# Side-chain recognition between a minibinder and an IrrE N-terminal-like domain

The starting design was a helical minibinder of 71 residues, modelled against an IrrE N-terminal-like domain-containing protein from Dellaglioa.

Target sequence: MSMYLEIKDTLLSIAAKNNITVIENEMLTADNPDIAVINNRGILMNVNASTDVSYLYRMAHELSHILYGDSDSQTAYQFSPYSRKKEEINAHRNAIKLLMSIQMPTNPNTFMEYYNVPEWLLSDVEREFKKQLD

Starting design: MTKKDKERRENYLAYIDYFLENFPDLPKLAKKVKKLKKKLEKNPDFSKLSKKDRILLGVVIFLVLEKEEKK

Computed backbone of the complex, before any changes:
């Protein structure tokens, strides 16, 4: 089984264990985002997304919104710009942590290249890599 | 409007209509979705939808598909 499929199967297993619904959707146009639907504990992945960031990283990022994010249980279907903005930074950091725990990279640059992680996150990847070396 | 754009608009409107008919317990969301419906009926070009509109469309599609999976 390829490394891609092993990581994807692990992410889907984590979602199932945590009662998170993952829908991989082919009907949205390329300019639509992946989304986390907090109150339904679900993510909608846009298979057609026109982004360089790898599918696996995007899946881990959306899962991190639900696994580790602050939910606003008072707001059933809201993606607050303020909460989501702060939440986006945390989701990146938690996605990096999650993916490294599934498969430890050789070094931070191999992680950046494999997942096509946005360059501004390099310091976060370096920091997490150092943490997980222990 | 291209033939592909017309088909996409019709598909999205079908999901929206399903949501509005089958999720009566979400009136605050339904109000936002009705506004989205009017935008899609007037404007065939999805590139002109705001980021919030695109997220709302994704939420509607998720809810409809989730409901269908649980049948």
């Amino acid at each position: 089984m390829s490394m891609y499929l092993e990581i994807k199967d692990t992410l889907l297993s984590i979602a199932a264990k945590n009662n998170i619904t993952v829908i991989e959707n082919e009907m949205l146009t390329a300019d639509n985002p992946d989304i986390a639907v907090i109150n339904n504990r679900g993510i909608l992945m846009n298979v057609n997304a026109s982004t360089d960031v790898s599918y696996l990283y995007r899946m881990a990022h959306e899962l991190s919104h639900i696994l580790y994010g602050d939910s606003d249980s008072q707001t059933a279907y809201q993606f607050s710009p303020y909460s989501r903005k702060k939440e986006e930074i945390n989701a990146h950091r938690n996605a990096i942590k999650l993916l490294m725990s599934i498969q430890m990279p050789t070094n931070p640059n191999t992680f950046m290249e494999y997942y096509n992680v946005p360059e501004w996150l390099l310091s976060d990847v370096e920091r997490e890599f150092k943490k997980q070396l222990d | 409007m291209t033939k592909k754009d017309k088909e996409r608009r019709e598909n999205y409107l079908a999901y929206i209509d399903y949501f509005l008919e089958n999720f009566p317990d979400l009136p605050k969301l339904a109000k936002k979705v009705k506004k989205l419906k009017k935008k899609l009926e007037k404007n065939p070009d999805f590139s002109k939808l705001s980021k919030k509109d695109r997220i709302l469309l994704g939420v509607v599609i998720f809810l409809v598909l989730e409901k269908e999976e649980k049948k």

The binder sat on its first and third helices. From helix 1, R8, Y12 and Y15 lay along the target loop M27–T29, with Y12 hydrogen-bonded to its backbone. From helix 3, R54 formed a salt bridge with target D31, L57 and I61 rested against target L28, and L65 met target I23. Binder F62 covered a largely nonpolar patch formed by target T21, I23, V37, N40, G42, I43 and L44, while binder E66 hydrogen-bonded to N40.

All structures and verdicts on binding here were computed, not measured. Each mutant was made from, and compared with, the best design so far, called the incumbent.

## 1. F46Y

Predicted affinity was essentially unchanged by F46Y. In its binder loop, F46 had made no consistent contact with the target, and tyrosine only grazed target T29. An extra hydroxyl at the fringe apparently offered little, and the starting design remained the incumbent.

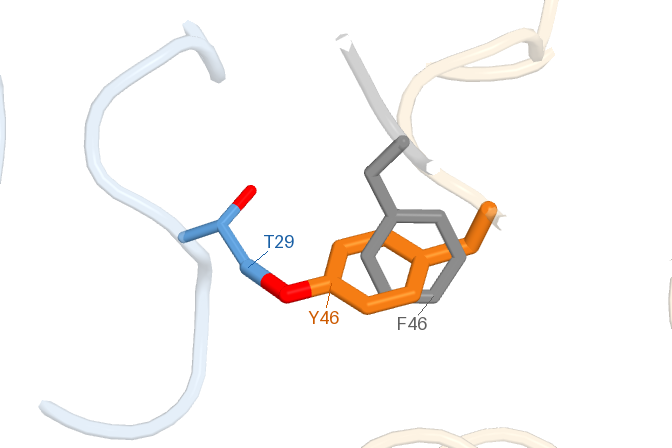
F46Y beside target T29, with the old side chain in gray, the new one in orange and target residues in blue. Throughout, dashed lines are the polar contacts of just the one model drawn; a bond that most other predictions lack is treated as absent in the text.

## 2. L63F

L63F was neither favored nor disfavored by the calculation. On helix 3, leucine had brushed target N40, and phenylalanine leaned more fully against it. A nonpolar ring may gain little from covering a polar amide, and the mutation was not kept.

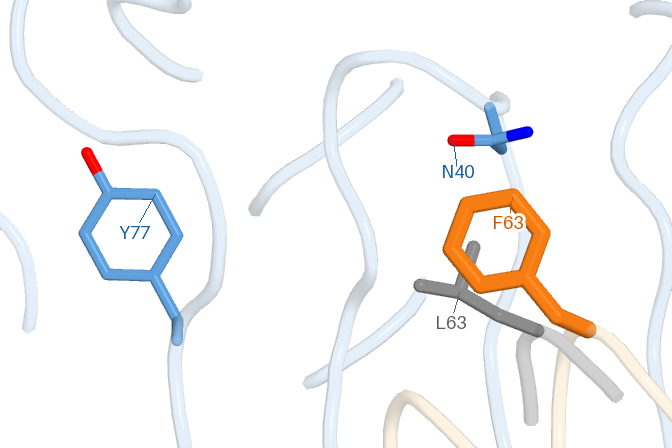
L63F with target N40 and Y77.

## 3. R8Y

With R8Y, predicted affinity rose sharply. Arginine on helix 1 had reached only target T29, whereas tyrosine lay across M27, L28 and T29. Binder Y12 also gained a hydrogen bond to T29, and binder F46 settled against the same residue. A broad ring probably suited this partly greasy loop better than a flexible, charged chain. The mutant became the incumbent.

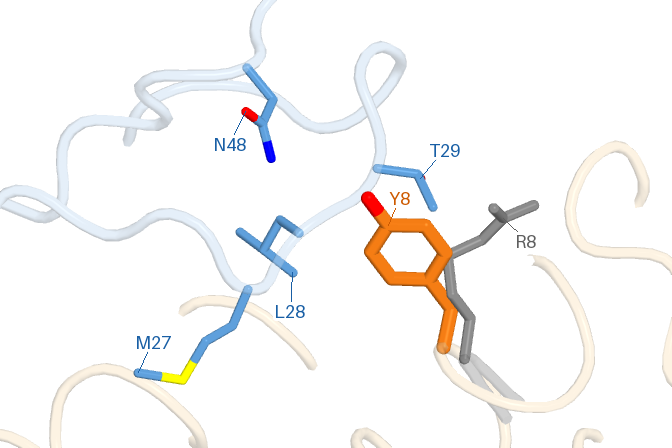
R8Y with target M27, L28, T29 and N48.

## 4. F62W

F62W was strongly disfavored by the calculation. Tryptophan met the same target patch as phenylalanine, but elsewhere binder Y15 lost target M27, L57 lost target L28, and E66 lost its hydrogen bond to target N40. The larger ring may have propped the binder away from its other supports. Phenylalanine stayed.

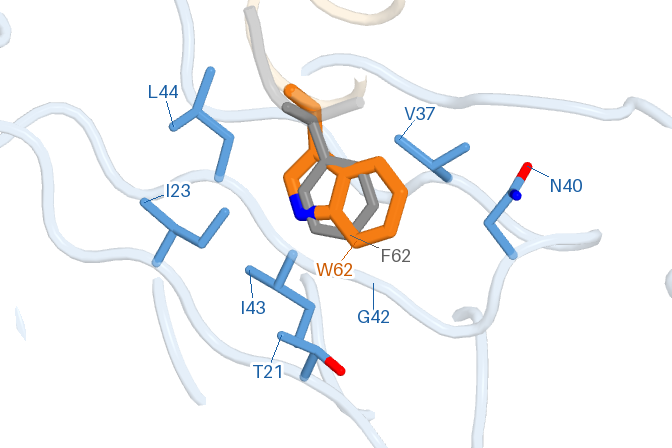
F62W with target T21, I23, V37, N40 and G42–L44.

## 5. Y8F

Y8F was expected to hurt binding. Without the hydroxyl, the binder's ring still touched target M27 and T29 but no longer L28. No hydrogen bond had been evident for that hydroxyl, so it may have contributed by filling space or positioning the ring. Tyrosine was retained.

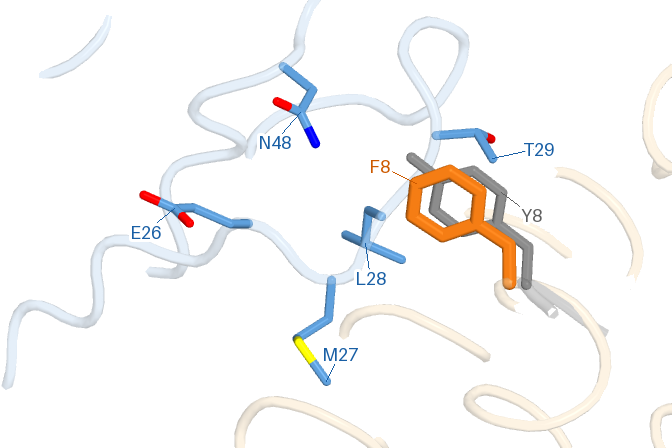
Y8F with target E26–T29 and N48.

## 6. R54Y and F62W

Predicted affinity fell steeply when R54Y and F62W were combined. The complex could not be modelled reliably, leaving the new contacts unknown. The pair removed both the positive charge facing target D31 and the phenylalanine on the nonpolar patch. Because F62W was already costly alone, the share due to R54Y could not be judged. Both were discarded.

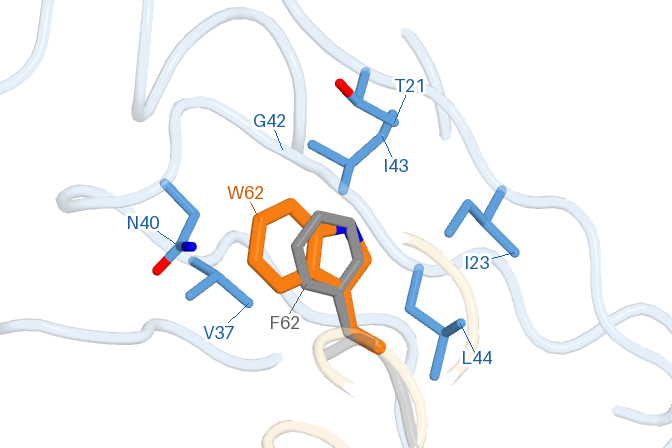
F62W, with the mutant laid onto the earlier design's pose, beside target T21, I23, V37, N40 and G42–L44.

## 7. T2S

T2S was expected to make no appreciable difference. Neither threonine nor serine, near the binder's N terminus, held any lasting contact with the target, so the loss of a methyl group there was plausibly immaterial. The incumbent stood.

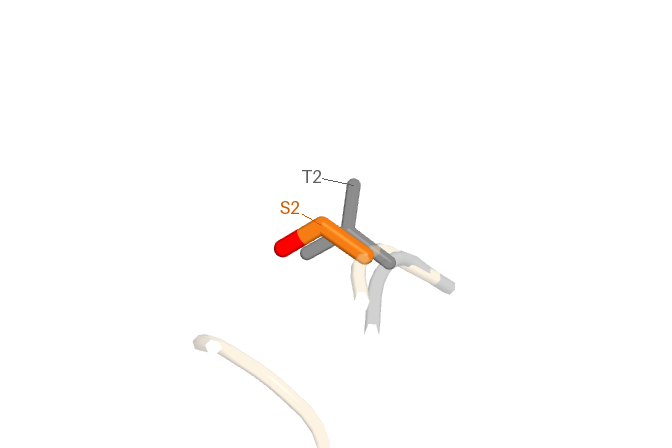
T2S, with no target residue close enough to be drawn.

## 8. G58K and L63V

The calculation disfavored the pairing of G58K with L63V. Binder G58 had lightly touched target I35 and L44. Lysine pressed against both, reached L28, and hydrogen-bonded to Q78 and the backbone of P33. Valine, like the leucine before it, only skimmed target N40.

Although binder V59 gained target V37, both L57 and I61 lost target L28, and F46 lost target T29. A long side chain in glycine's narrow space may have displaced its neighbors, though neither mutation was tested alone. Neither was kept.

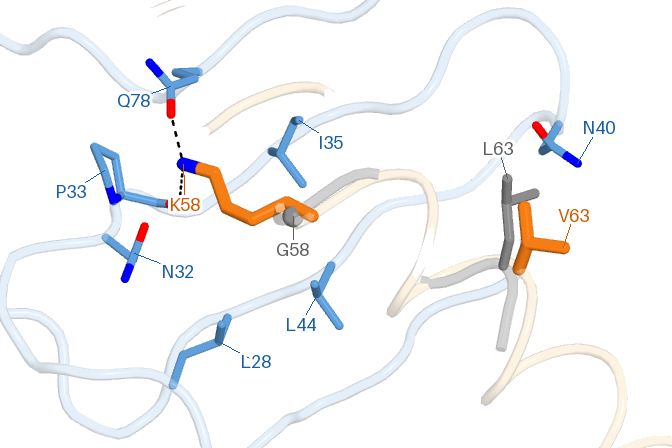
G58K and L63V with target L28, P33, I35, N40, L44 and Q78.

## 9. L65I

L65I raised predicted affinity. Leucine, toward the end of helix 3, had touched target I23 and M27. Isoleucine kept only I23, while binder V59 gained target I35. Moving the side-chain branch closer to the backbone may have let the helix sit more snugly on the target's strands. This mutant, carrying Y8 and I65, became the incumbent.

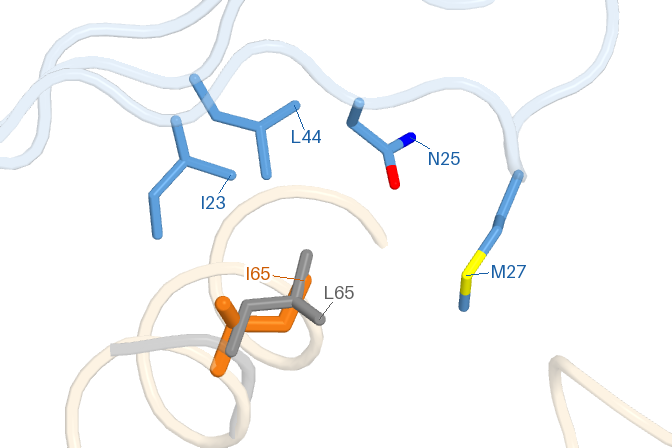
L65I with target I23, N25, M27 and L44.

## 10. Y8K and I65L

Together, Y8K and I65L were expected to hurt considerably. Lysine kept target T29 but gave up M27, and the restored leucine touched target I23 and N25. Binder Y12 gained a hydrogen bond to target N32, but F46, R54 and L57 lost their packing against target T29, D31 and L28, respectively.

Leucine had already proved the poorer choice at binder position 65. The size of the fall suggested that lysine, like the original arginine, also served the loop less well than tyrosine. The incumbent was unchanged.

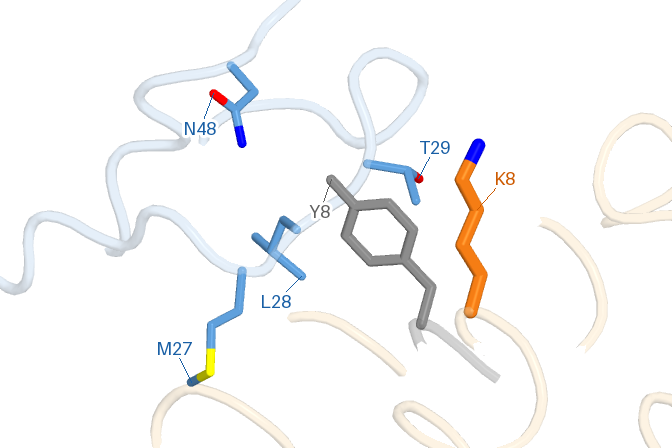
Y8K with target M27, L28, T29 and N48.

## 11. R54K

Predicted affinity dropped markedly with R54K. Lysine preserved the salt bridge to target D31 and the contact with N32, but it no longer packed against D31, and binder I61 lost target L44. Charge alone was evidently insufficient. Arginine's flat guanidinium group probably supplied a surface and geometry that a small ammonium group could not, and R54 stayed.

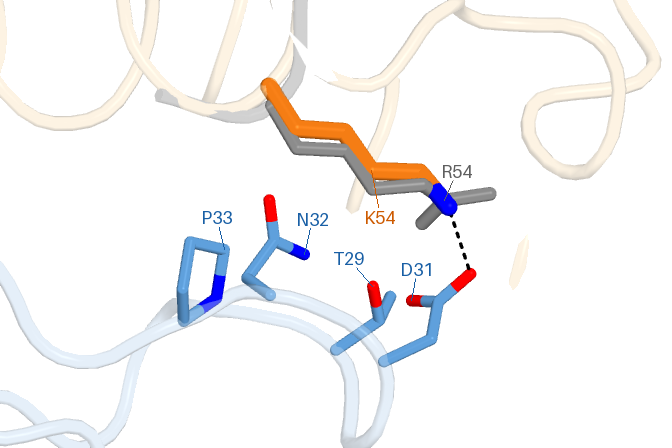
R54K with target T29, D31, N32 and P33.

## 12. F62L

The calculation weighed heavily against F62L. No dependable arrangement of the complex emerged, so leucine's contacts could not be read. With both a smaller and a larger side chain faring badly, phenylalanine appeared closely matched in size and shape to the patch around target I23, V37 and L44. It was retained.

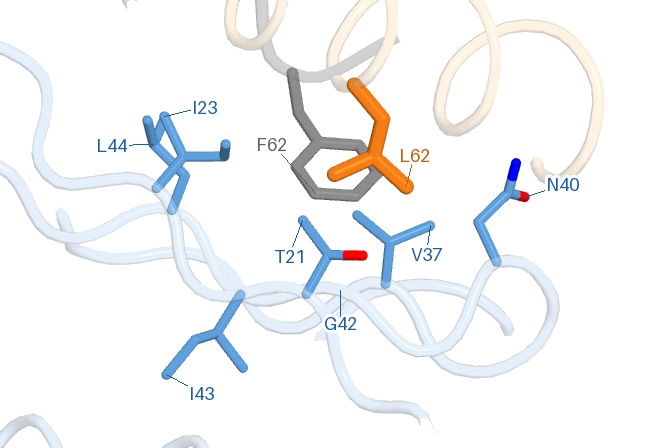
F62L with target T21, I23, V37, N40 and G42–L44.

## 13. L57Y

L57Y lowered predicted affinity and was not adopted. Both side chains rested against target L28 from helix 3, so the contacts did not explain the decline. A compact aliphatic group may simply have nested better against another leucine.

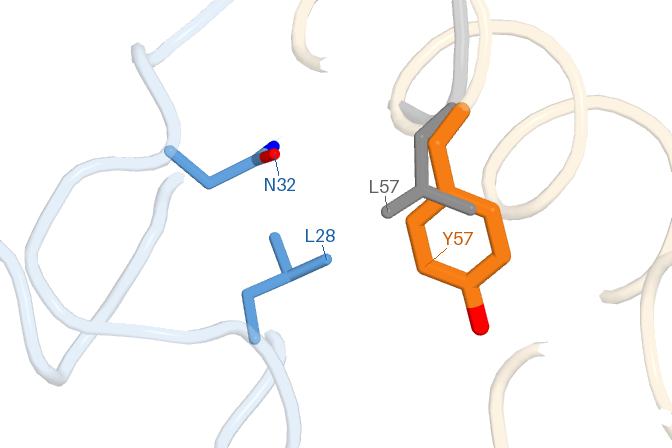
L57Y with target L28 and N32.

## 14. L63Y

L63Y was expected to hurt binding badly. Binder L63 had made glancing contact with target N40 and Y77, whereas tyrosine lay against N40 and hydrogen-bonded to it. Phenylalanine had been neutral here in the starting design, so the hydroxyl may have cost more in lost hydration or crowding than its bond repaid. Leucine stayed.

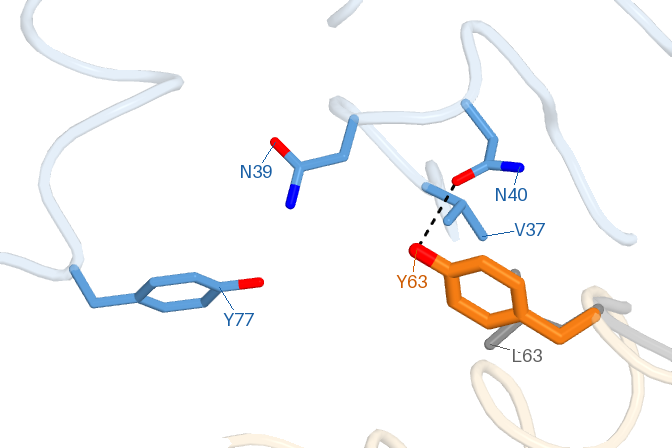
L63Y with target V37, N39, N40 and Y77.

## 15. L26Y

Predicted affinity fell with L26Y. From a binder loop, leucine had rested against target Y77, but tyrosine abandoned that partner and merely brushed target N40. Trading a nonpolar contact for a marginal one was the likely cost, and the mutation was dropped.

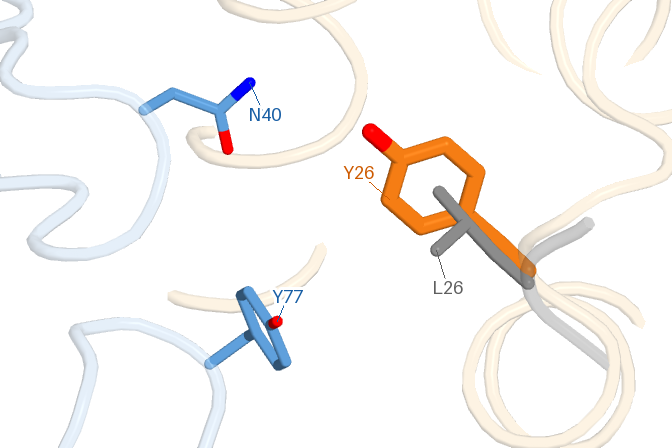
L26Y with target N40 and Y77.

## 16. F46I and E66D

F46I with E66D was favored by the calculation. Isoleucine in the binder loop touched target T29 more lightly than phenylalanine had. On helix 3, the shorter aspartate gave up the hydrogen bond to target N40 and just reached T21 and I23. Binder F62 also lost N40, while Y8 regained target L28, a contact absent from the incumbent.

The smaller side chains may have allowed a better overall seating, but neither could be credited separately. Both were carried into the new incumbent.

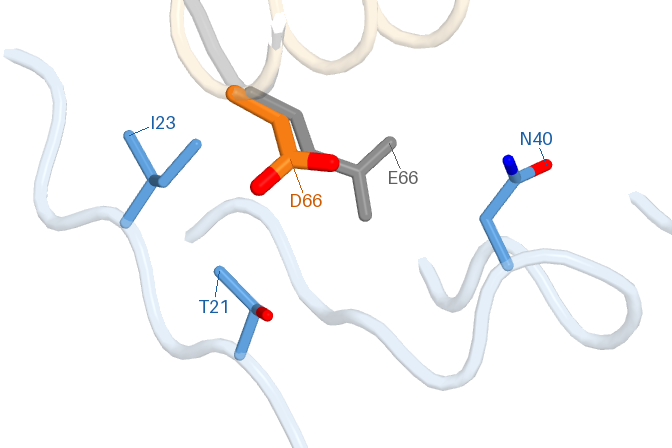
E66D with target T21, I23 and N40.

## 17. R54Y and I55R

R54Y with I55R brought a large fall in predicted affinity. Tyrosine still lay against target D31 and N32 but could not form the salt bridge. Binder I55 had skimmed target P33, I35 and F79, whereas arginine engaged I35, A76 and Q78. Binder Y12 and L57 both lost target L28. The neighboring positive charge evidently did not stand in for R54, although the blame could not be divided. Neither mutation was kept.

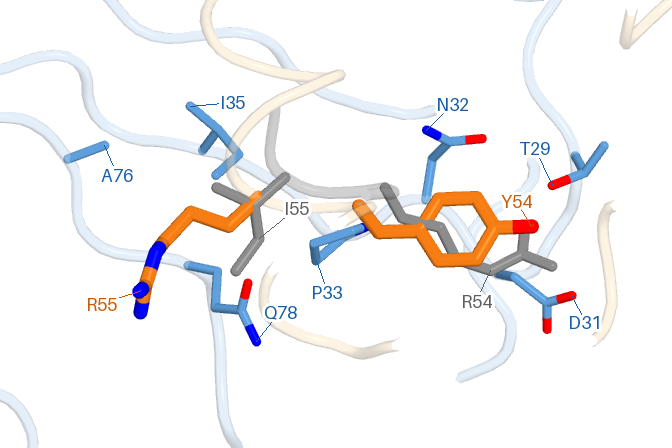
R54Y and I55R with target D31, N32, P33, I35, A76 and Q78.

## 18. F62W

Made on the current incumbent, F62W was again strongly disfavored by the calculation. Tryptophan covered the same patch, added target N40, and hydrogen-bonded to the backbone of target T21 and I43. These contacts did not account for the outcome, though a strained fit of the bulkier ring would be consistent with both tests. Phenylalanine remained.

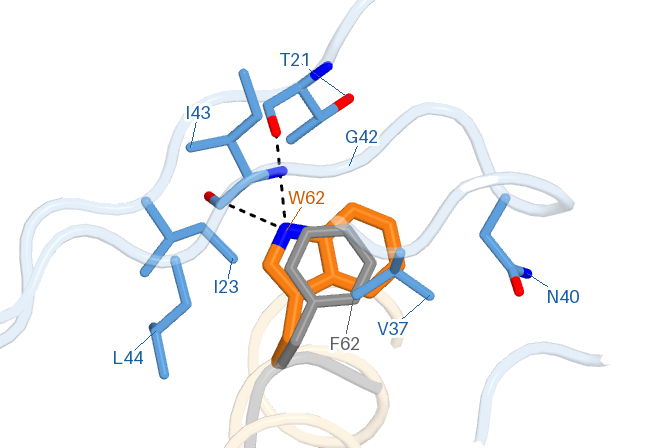
F62W with target T21, I23, V37, N40 and G42–L44.

## 19. K51R and R54Y

The combination of K51R and R54Y was expected to hurt greatly. On helix 3, lysine had leaned on target Y82, whereas arginine met P33 instead. Tyrosine again touched target D31 and N32 without a salt bridge, and binder L57 and I61 both lost target L28. The missing ion pair was a plausible cause, but R54Y was never tested alone. The incumbent held.

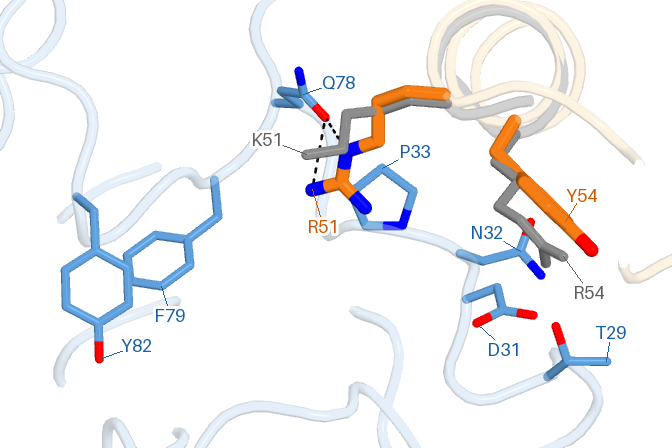
K51R and R54Y with target D31, N32, P33 and Y82.

## The final design and what the target wants

The best design was mutant 16, carrying R8Y, F46I, L65I and E66D. Its interface was modelled with confidence, and its predicted affinity stood far above that of the start.

Final design: MTKKDKEYRENYLAYIDYFLENFPDLPKLAKKVKKLKKKLEKNPDISKLSKKDRILLGVVIFLVIDKEEKK

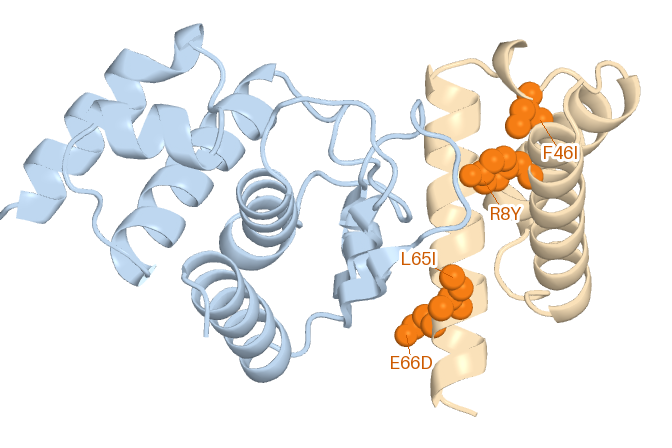
The final complex, with the target in pale blue, the binder in pale orange and side chains that differ from the start as orange spheres.

The predictions favored a binder that engaged the target in three places. Along the target's M27–T29 loop, they preferred tyrosine at binder position 8 to phenylalanine or a basic residue, with Y12 hydrogen-bonding alongside and the aliphatic L57 and I61 against target L28. At target D31, they favored arginine at position 54, offering packing as well as charge. On the target's nonpolar strands, they favored phenylalanine at 62, flanked by isoleucine at 65 against target I23. At the margins, leucine was preferred to tyrosine at binder position 26, and I46 and D66 were favored as a pair.

The substitutions to avoid, by these calculations, were tryptophan or leucine at 62, lysine at 54, and tyrosine at 57 or 63. Tyrosine at 54 and lysine at 58 were also suspect, though seen only in double mutants. New hydrogen bonds did not ensure higher predicted affinity, and every mutant that pulled binder L57 away from target L28 was disfavored.